# Reshaping a minibinder against the tail tube protein

Target, the tail tube protein: MIKTDINTPSVQVGFDAFSYFRDLTKKNKLTQELGFLATTCSSPMAFEGMLENMQKSRNFIVIDDTNDGNVAVNGDGSFRKIVTYTVWILMRYRLNDMNDRQEKLNTCRKVFRQFLSRILMDKMKWESDFTYLLSDQVDNREIGAYFINGLTGVEFHIDVSEPLDLVYNNEEWNE

Starting minibinder: QSNEDLTLEELKARAEALEQQYDEVEALKDATPASDSAMQEYYEKRLLELHKRSVKVYERIIELEEEQAAQ

Co-folded model of the target and the binder:
Amino acid sequence: MIKTDINTPSVQVGFDAFSYFRDLTKKNKLTQELGFLATTCSSPMAFEGMLENMQKSRNFIVIDDTNDGNVAVNGDGSFRKIVTYTVWILMRYRLNDMNDRQEKLNTCRKVFRQFLSRILMDKMKWESDFTYLLSDQVDNREIGAYFINGLTGVEFHIDVSEPLDLVYNNEEWNE
Amino acid sequence: QSNEDLTLEELKARAEALEQQYDEVEALKDATPASDSAMQEYYEKRLLELHKRSVKVYERIIELEEEQAAQ
Repeated sequence: MIKTDINTPSVQVGFDAFSYFRDLTKKNKLTQELGFLATTCSSPMAFEGMLENMQKSRNFIVIDDTNDGNVAVNGDGSFRKIVTYTVWILMRYRLNDMNDRQEKLNTCRKVFRQFLSRILMDKMKWESDFTYLLSDQVDNREIGAYFINGLTGVEFHIDVSEPLDLVYNNEEWNE
Repeated sequence: QSNEDLTLEELKARAEALEQQYDEVEALKDATPASDSAMQEYYEKRLLELHKRSVKVYERIIELEEEQAAQ
């Protein structure tokens, strides 16, 4: 039996947040000088469990691998996939040393500014693939002393819109 | 021996060995008076170097795990 693809499927080259932020972490002088590890997690609690196995890793760029999103339609009838990506910039500090914590938080603020500056430059390159940063307002929050024991830093969110191919394909269905 | 030449099992062993070395240097730093700023700075540099080596090992582990998941 020969299966024929009647429609040429559109290959969605999606925004790969982990690859993007891993690349930023490798290219940024500050994160390289200080030894930041880029990794993913499904939640802060899952990340805390991972830290028990990496007790001597101190500094991280963490990308949420489980994201909220929506499907939207443009005025021209085309569909978009909109995803909110959460990123944490984290540094370990010496417990009960609030000066050390403040120094580490200041460093994470610096990394955040540098990453945001790069994202705002890179978003123009994304537009050739019809991928957009939906808002220049980048929600962020600073991590309190009680978030994960011994870690401080900056959490931020970006909303990325990209094309979504929803053309009906009869081969995916039993009718 | 480069991390690129190691298997996943060998990389995990290297990560554990680096953590043991980190513990040894950290113990030396903790035994050093805080007022000995030269030795404190020396140990901090040693700890940072071990940490950066550990990051490179974990980066390679993550790459190999991504490759296995894609297969």

All structures and outcomes described here are computed predictions, and none has been measured in the laboratory.

## 1. Positions 19 and 66

The binder mutant carrying p.Glu19Gln and p.Glu66Val scores below the starting design, which remains the working design. In the binder's first helix, Glu19 only grazes the target's Met54 and Gln55, whereas Gln19 rests against Lys56. In the second helix, Val66 gives up glutamate's salt bridge to the target's Arg22 for a faint contact with Phe18, while binder Ile62 gains packing on Thr39. The lost charge pair is a plausible cost, though neither replacement is tested alone.

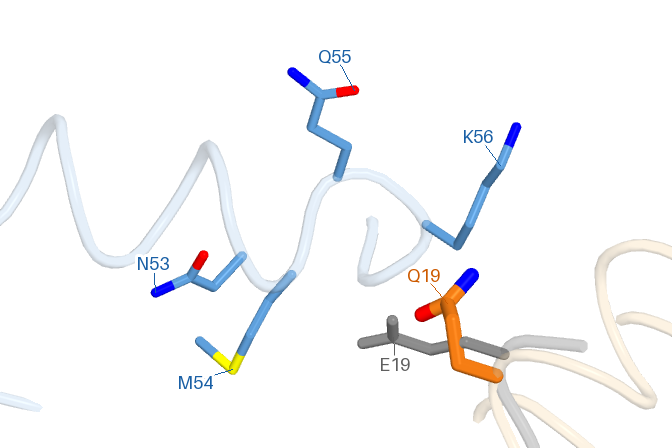
Binder replacement p.Glu19Gln near target Asn53, Met54, Gln55 and Lys56, with the old side chain gray, the new one orange and target residues blue. Dashes in these pictures mark polar contacts in a single prediction; the text counts only contacts that most of the models share.

## 2. Position 19

With p.Glu19Asp, predicted binding is improved, and this mutant becomes the working design. The side chain trades its glancing contacts with the target's Met54 and Gln55 for packing against Lys56. Aspartate keeps the negative charge on a shorter arm, which may suit the neighboring lysine, although no salt bridge is modelled.

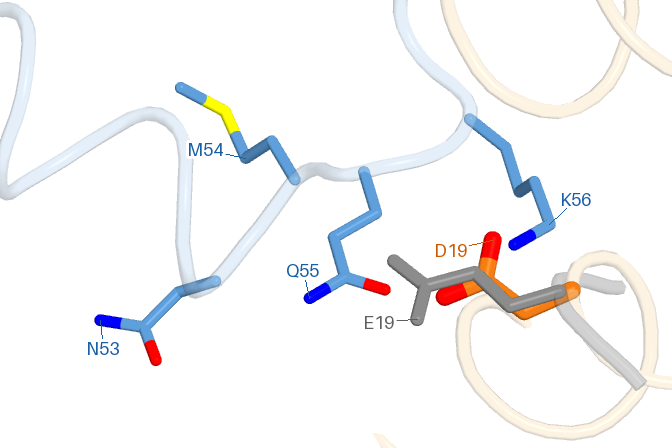
Binder replacement p.Glu19Asp beside target Asn53, Met54, Gln55 and Lys56.

## 3. Positions 23 and 59

Combining p.Asp23Tyr and p.Glu59Gln lowers predicted affinity, so neither is kept. Gln59, previously a marginal contact, packs on the target's Arg22, Leu37 and Ala38 and hydrogen-bonds to the Ala38 backbone. Binder residues 51, 62 and 66 also gain contacts. However, Tyr23 replaces a salt bridge to the target's Lys56 with slight contact at Met54 and Gln55, and binder Asp19 loses its packing on that lysine. Releasing Lys56 may outweigh the gains.

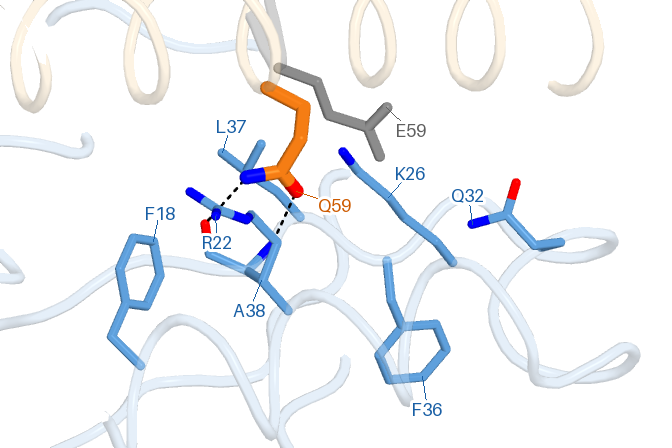
Binder replacement p.Glu59Gln among target Phe18, Arg22, Lys26, Gln32, Phe36, Leu37 and Ala38.

## 4. Position 63

The p.Glu63Ser mutant comes out behind in the prediction and is set aside. Glu63, in the second helix, forms a salt bridge with the target's Lys26, while the short, neutral serine makes no lasting contact. Since nothing else is replaced, the result suggests that this charge pair supports the interface.

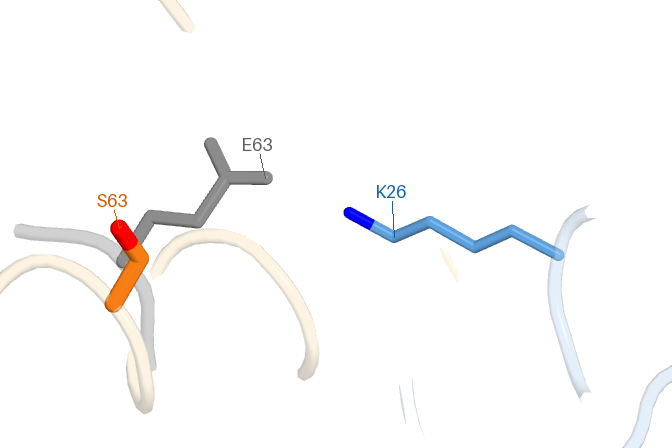
Binder replacement p.Glu63Ser opposite target Lys26.

## 5. Position 48

Predicted affinity decreases sharply with p.Leu48Tyr, and the working design keeps its leucine. Leu48 lies against Leu34 in a target helix. Tyrosine loses that contact and hydrogen-bonds to the backbone of the target's Glu33, while binder His51 gains a bond to the Leu34 backbone. Exposed hydrogen bonds compete with water, so they probably repay little of the lost hydrophobic packing.

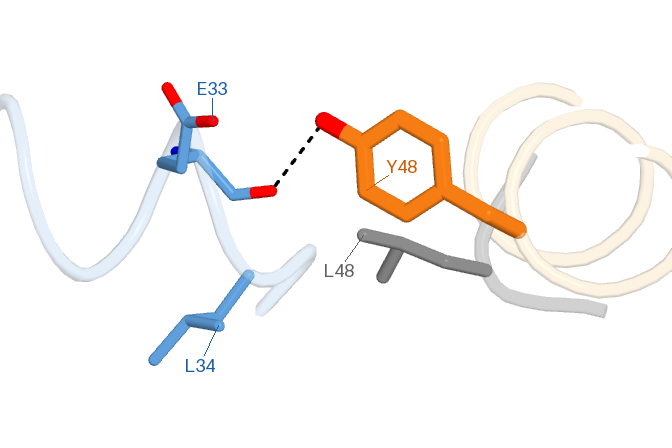
Binder replacement p.Leu48Tyr next to target Glu33 and Leu34.

## 6. Position 62

The p.Ile62Val mutant scores far below the working design and is dropped. Ile62 packs against the target's Phe18, but with valine the complex cannot be placed reliably. Valine is just one methylene group smaller, which suggests that isoleucine's extra reach toward the aromatic ring matters.

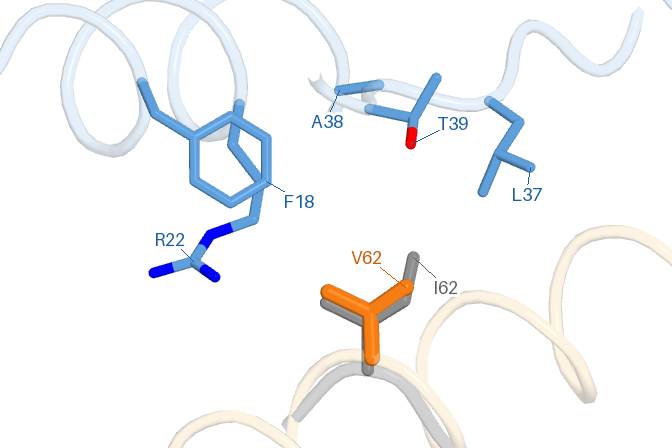
Binder replacement p.Ile62Val with target Phe18, Arg22, Leu37, Ala38 and Thr39.

## 7. Positions 51 and 58

Together, p.His51Asn and p.Tyr58Trp raise predicted affinity, and both enter the working design. His51 hydrogen-bonds to the backbone of the target's Gly35 and Lys56 and packs on Gly35, Ser57 and Arg58. Asn51 retains only the Arg58 packing but bonds to the backbone of Leu34, Gly35 and Arg58. A small amide that both donates and accepts hydrogen bonds seems well suited to these loop segments.

Binder Trp58 preserves tyrosine's packing on the target's Leu37 and Met54, and its larger ring lies against Asn53 in place of a backbone hydrogen bond there. Either replacement, or both, could account for the gain.

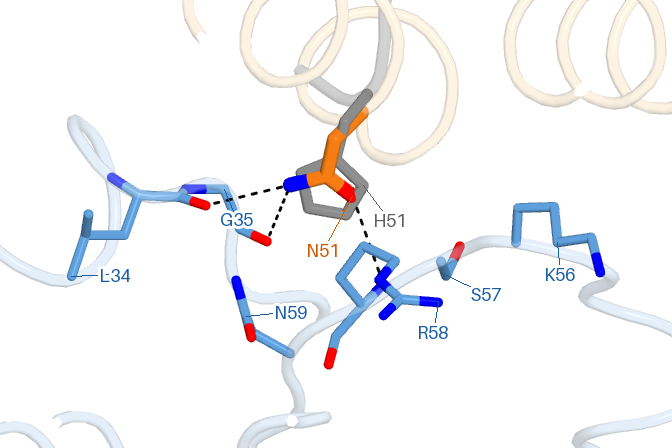
Binder replacement p.His51Asn among target Leu34, Gly35, Lys56, Ser57, Arg58 and Asn59.

## 8. Positions 23 and 39

With p.Asp23Glu and p.Met39Leu, predicted binding is essentially unchanged, and the working design stays as it is. Glu23 maintains aspartate's salt bridge to the target's Lys56 and adds some packing against it. Binder position 39 has no persistent target contact as either methionine or leucine. A conserved charge and a swap away from the interface are consistent with a neutral result.

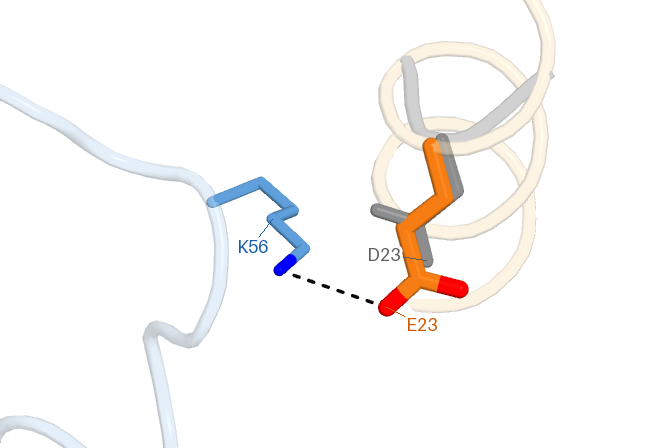
Binder replacement p.Asp23Glu facing target Lys56.

## 9. Positions 23, 26, 39 and 52

A mutant combining p.Asp23Glu, p.Glu26Asp, p.Met39Leu and p.Lys52Leu comes out ahead in the prediction, and all four replacements are carried forward. Asp26 forms a salt bridge with the target's Arg94, which Glu26 only brushes. Leu52, like the lysine before it, lightly touches the target's Gln32, Glu33 and Gly35, and now Leu34 too. Binder Leu39 still has no stable partner, and this time position 23 loses its bridge to Lys56.

Because the replacements at 23 and 39 are neutral as a pair, the benefit probably comes from 26 or 52. The new Arg94 bridge is the most evident candidate, but it is not isolated.

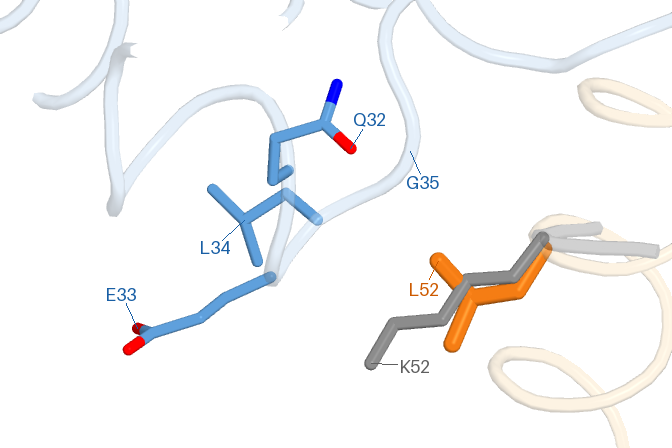
Binder replacement p.Lys52Leu beside target Gln32, Glu33, Leu34 and Gly35.

## 10. Positions 19, 26, 51 and 63

Predicted binding is greatly reduced by p.Asp19Gln, p.Asp26Glu, p.Asn51Asp and p.Glu63Lys, and none is retained. The mutant has no dependable docked position, so only the old contacts offer clues. Lys63 would set a positive charge against the target's Lys26, and Asp51 lacks the amide hydrogens asparagine can donate to the target backbone. The aspartates engaging the target's Lys56 and Arg94 are also replaced, leaving several possible causes.

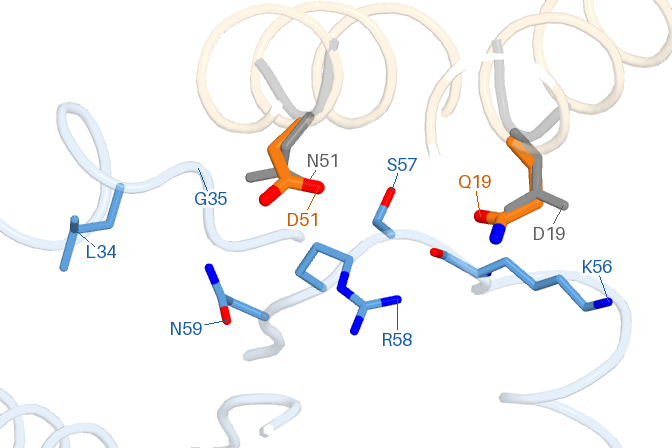
Binder replacements p.Asn51Asp and p.Asp19Gln, laid onto the earlier design's pose, with target Leu34, Gly35 and Lys56 through Asn59.

## 11. Positions 19, 44, 51 and 62

The mutant with p.Asp19Glu, p.Glu44Lys, p.Asn51Met and p.Ile62Leu falls far behind in the prediction and is discarded. Its placement is again uncertain. Methionine cannot reproduce Asn51's hydrogen bonds, and leucine branches differently from the isoleucine fitted against the target's Phe18 and Leu37. Glu19 undoes an earlier gain beside the target's Lys56, while Lys44 reverses a charge at the fringe of Arg94. Any of these could contribute.

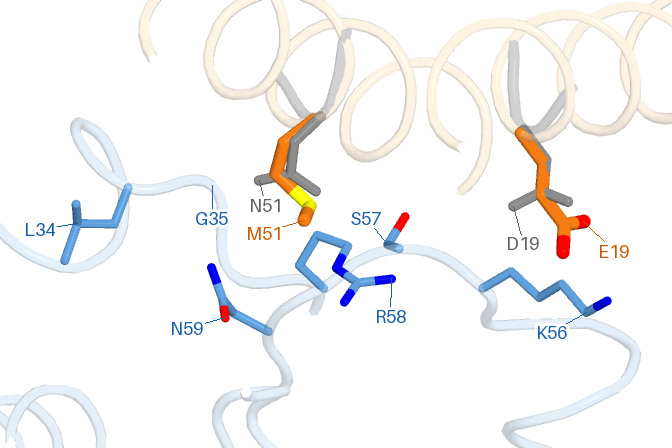
Binder replacements p.Asn51Met and p.Asp19Glu, overlaid on the earlier design's pose, with target Leu34, Gly35 and Lys56 through Asn59.

## 12. Positions 55 and 66

Introducing p.Val55His and p.Glu66Trp makes predicted affinity much lower, so the working design stands. No trustworthy arrangement of the complex emerges. Val55 normally nestles against the target's Gly35, Phe36 and Leu37, where a larger, polar histidine may not fit. Trp66 also removes the charge that pairs with the target's Arg22.

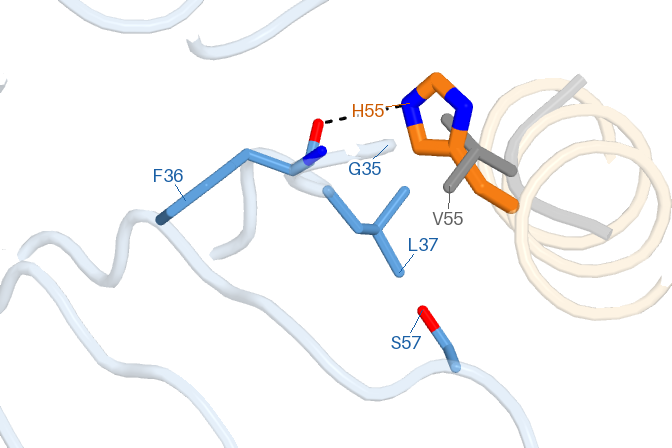
Binder replacement p.Val55His near target Gly35, Phe36, Leu37 and Ser57.

## 13. Positions 29, 48, 59 and 66

The combination of p.Lys29Glu, p.Leu48Met, p.Glu59Tyr and p.Glu66Leu scores far below the working design and is not adopted. Glu29 removes a like charge near the target's Arg94, but loses lysine's packing there and finds no steady partner. Met48 still rests on the target's Leu34. Tyr59 turns light contact into packing on the target's Arg22, Lys26, Leu37 and Ala38, with hydrogen bonds to the Phe36 and Ala38 backbone. Leu66 exchanges the Arg22 salt bridge for packing on Phe18.

The binder also shifts. Its Tyr22 moves from the target's Arg58 to Gln55 and Ser57, Asp19 leaves Lys56, and Asp26 loses its bridge to Arg94. The local gains appear to come at the expense of the wider fit.

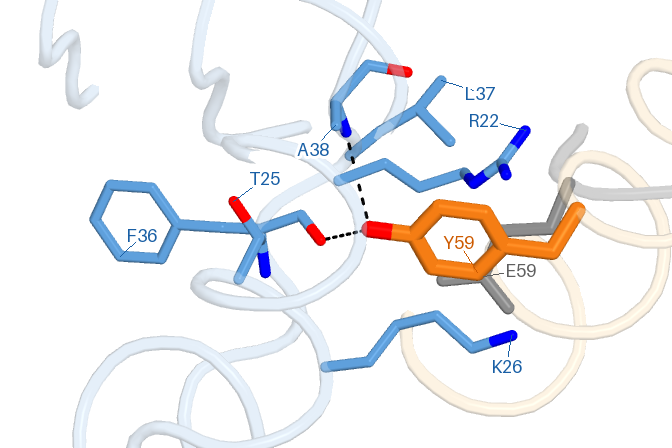
Binder replacement p.Glu59Tyr among target Arg22, Thr25, Lys26, Phe36, Leu37 and Ala38.

## 14. Positions 51 and 55

With p.Asn51Tyr and p.Val55Met, predicted affinity decreases steeply, and both are left out. The model cannot settle on a binding position. Asn51 and Val55 lie one helical turn apart and both contact the target's Gly35, so enlarging them may crowd this close approach and disrupt the backbone hydrogen bonds.

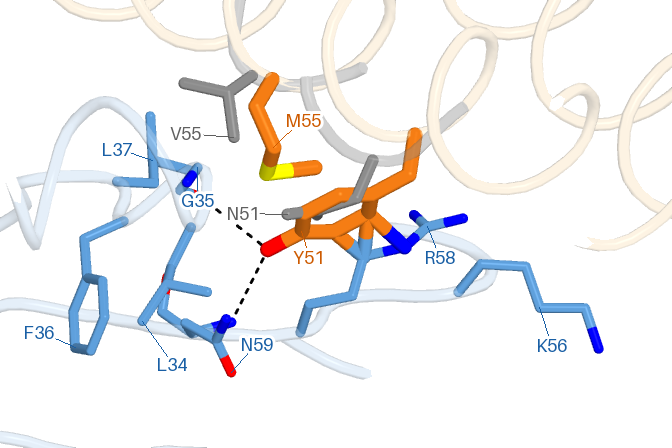
Binder replacements p.Asn51Tyr and p.Val55Met with target Leu34 through Leu37, Lys56, Arg58 and Asn59.

## 15. Position 55

On its own, p.Val55Leu greatly reduces predicted binding, and valine stays. Leu55 still packs on the target's Gly35 and Leu37 but loses Phe36, and two turns away binder Glu63 loses its salt bridge to Lys26. Both side chains are hydrophobic, so size and shape are the likely issue, consistent with the histidine and methionine mutants.

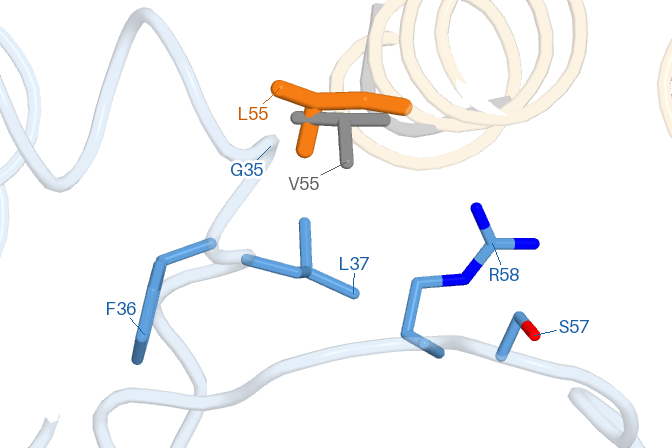
Binder replacement p.Val55Leu against target Gly35, Phe36, Leu37, Ser57 and Arg58.

## 16. Positions 19, 48, 59 and 66

The mutant bearing p.Asp19Leu, p.Leu48Phe, p.Glu59Leu and p.Glu66Leu comes out far behind in the prediction and is not kept. It yields no reliable complex. The new leucines remove acids that pack on the target's Lys56, skim Lys26 and bridge to Arg22, while Phe48 puts a ring where leucine meets the target's Leu34. Added hydrophobicity seems a poor substitute for matched charge and shape, though the individual effects are unresolved.

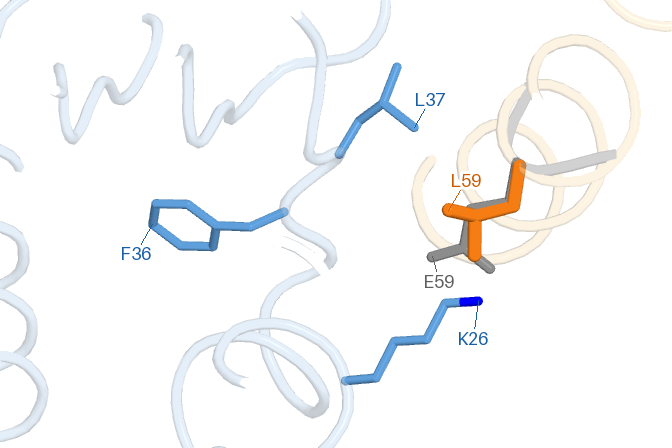
Binder replacement p.Glu59Leu, laid onto the earlier design's pose, with target Lys26, Phe36 and Leu37.

## 17. What the predictions favor

The best design is mutant 9, which scores far above the start and has a confidently predicted interface. It carries p.Glu19Asp, p.Asp23Glu, p.Glu26Asp, p.Met39Leu, p.His51Asn, p.Lys52Leu and p.Tyr58Trp.

Final sequence: QSNEDLTLEELKARAEALDQQYEEVDALKDATPASDSALQEYYEKRLLELNLRSVKVWERIIELEEEQAAQ

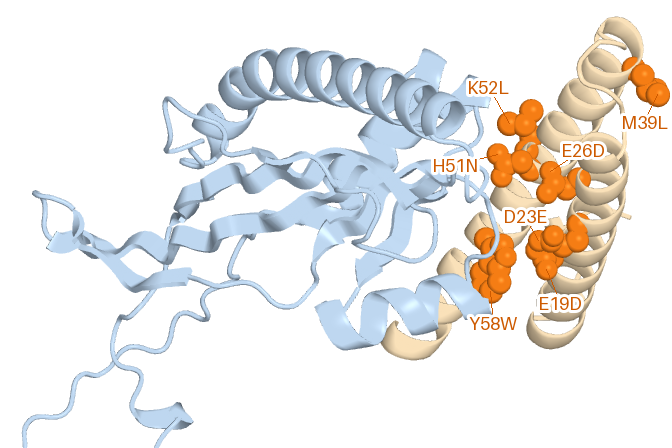
The whole final complex, with the target pale blue, the binder pale orange and side chains that differ from the start as orange spheres.

The predictions favor closely fitted hydrophobic residues along the binder's second helix: Leu48 on the target's Leu34, Val55 on Gly35 through Leu37, and Ile62 on Phe18 and Leu37. Single replacements at each are very costly. Alongside them, the preferred pairing is a small amide at 51, bonding to the target's loop backbone, and tryptophan at 58, covering Leu37 and Met54.

Around this core, the target's basic residues are best met by acids. Binder Glu63 pairs with Lys26, Glu66 with Arg22, and Asp26 and Asp30 with Arg94, while Asp19 packs on Lys56. Binder Tyr22 adds packing and a hydrogen bond to the target's Arg58.

The changes to avoid are enlarging Val55, shortening Ile62, putting tyrosine at 48 and removing the acid at 63. Bulky residues at 51, loss of Glu66 and extra packing at 59 also accompany lower predicted affinity, though only in combination with other replacements.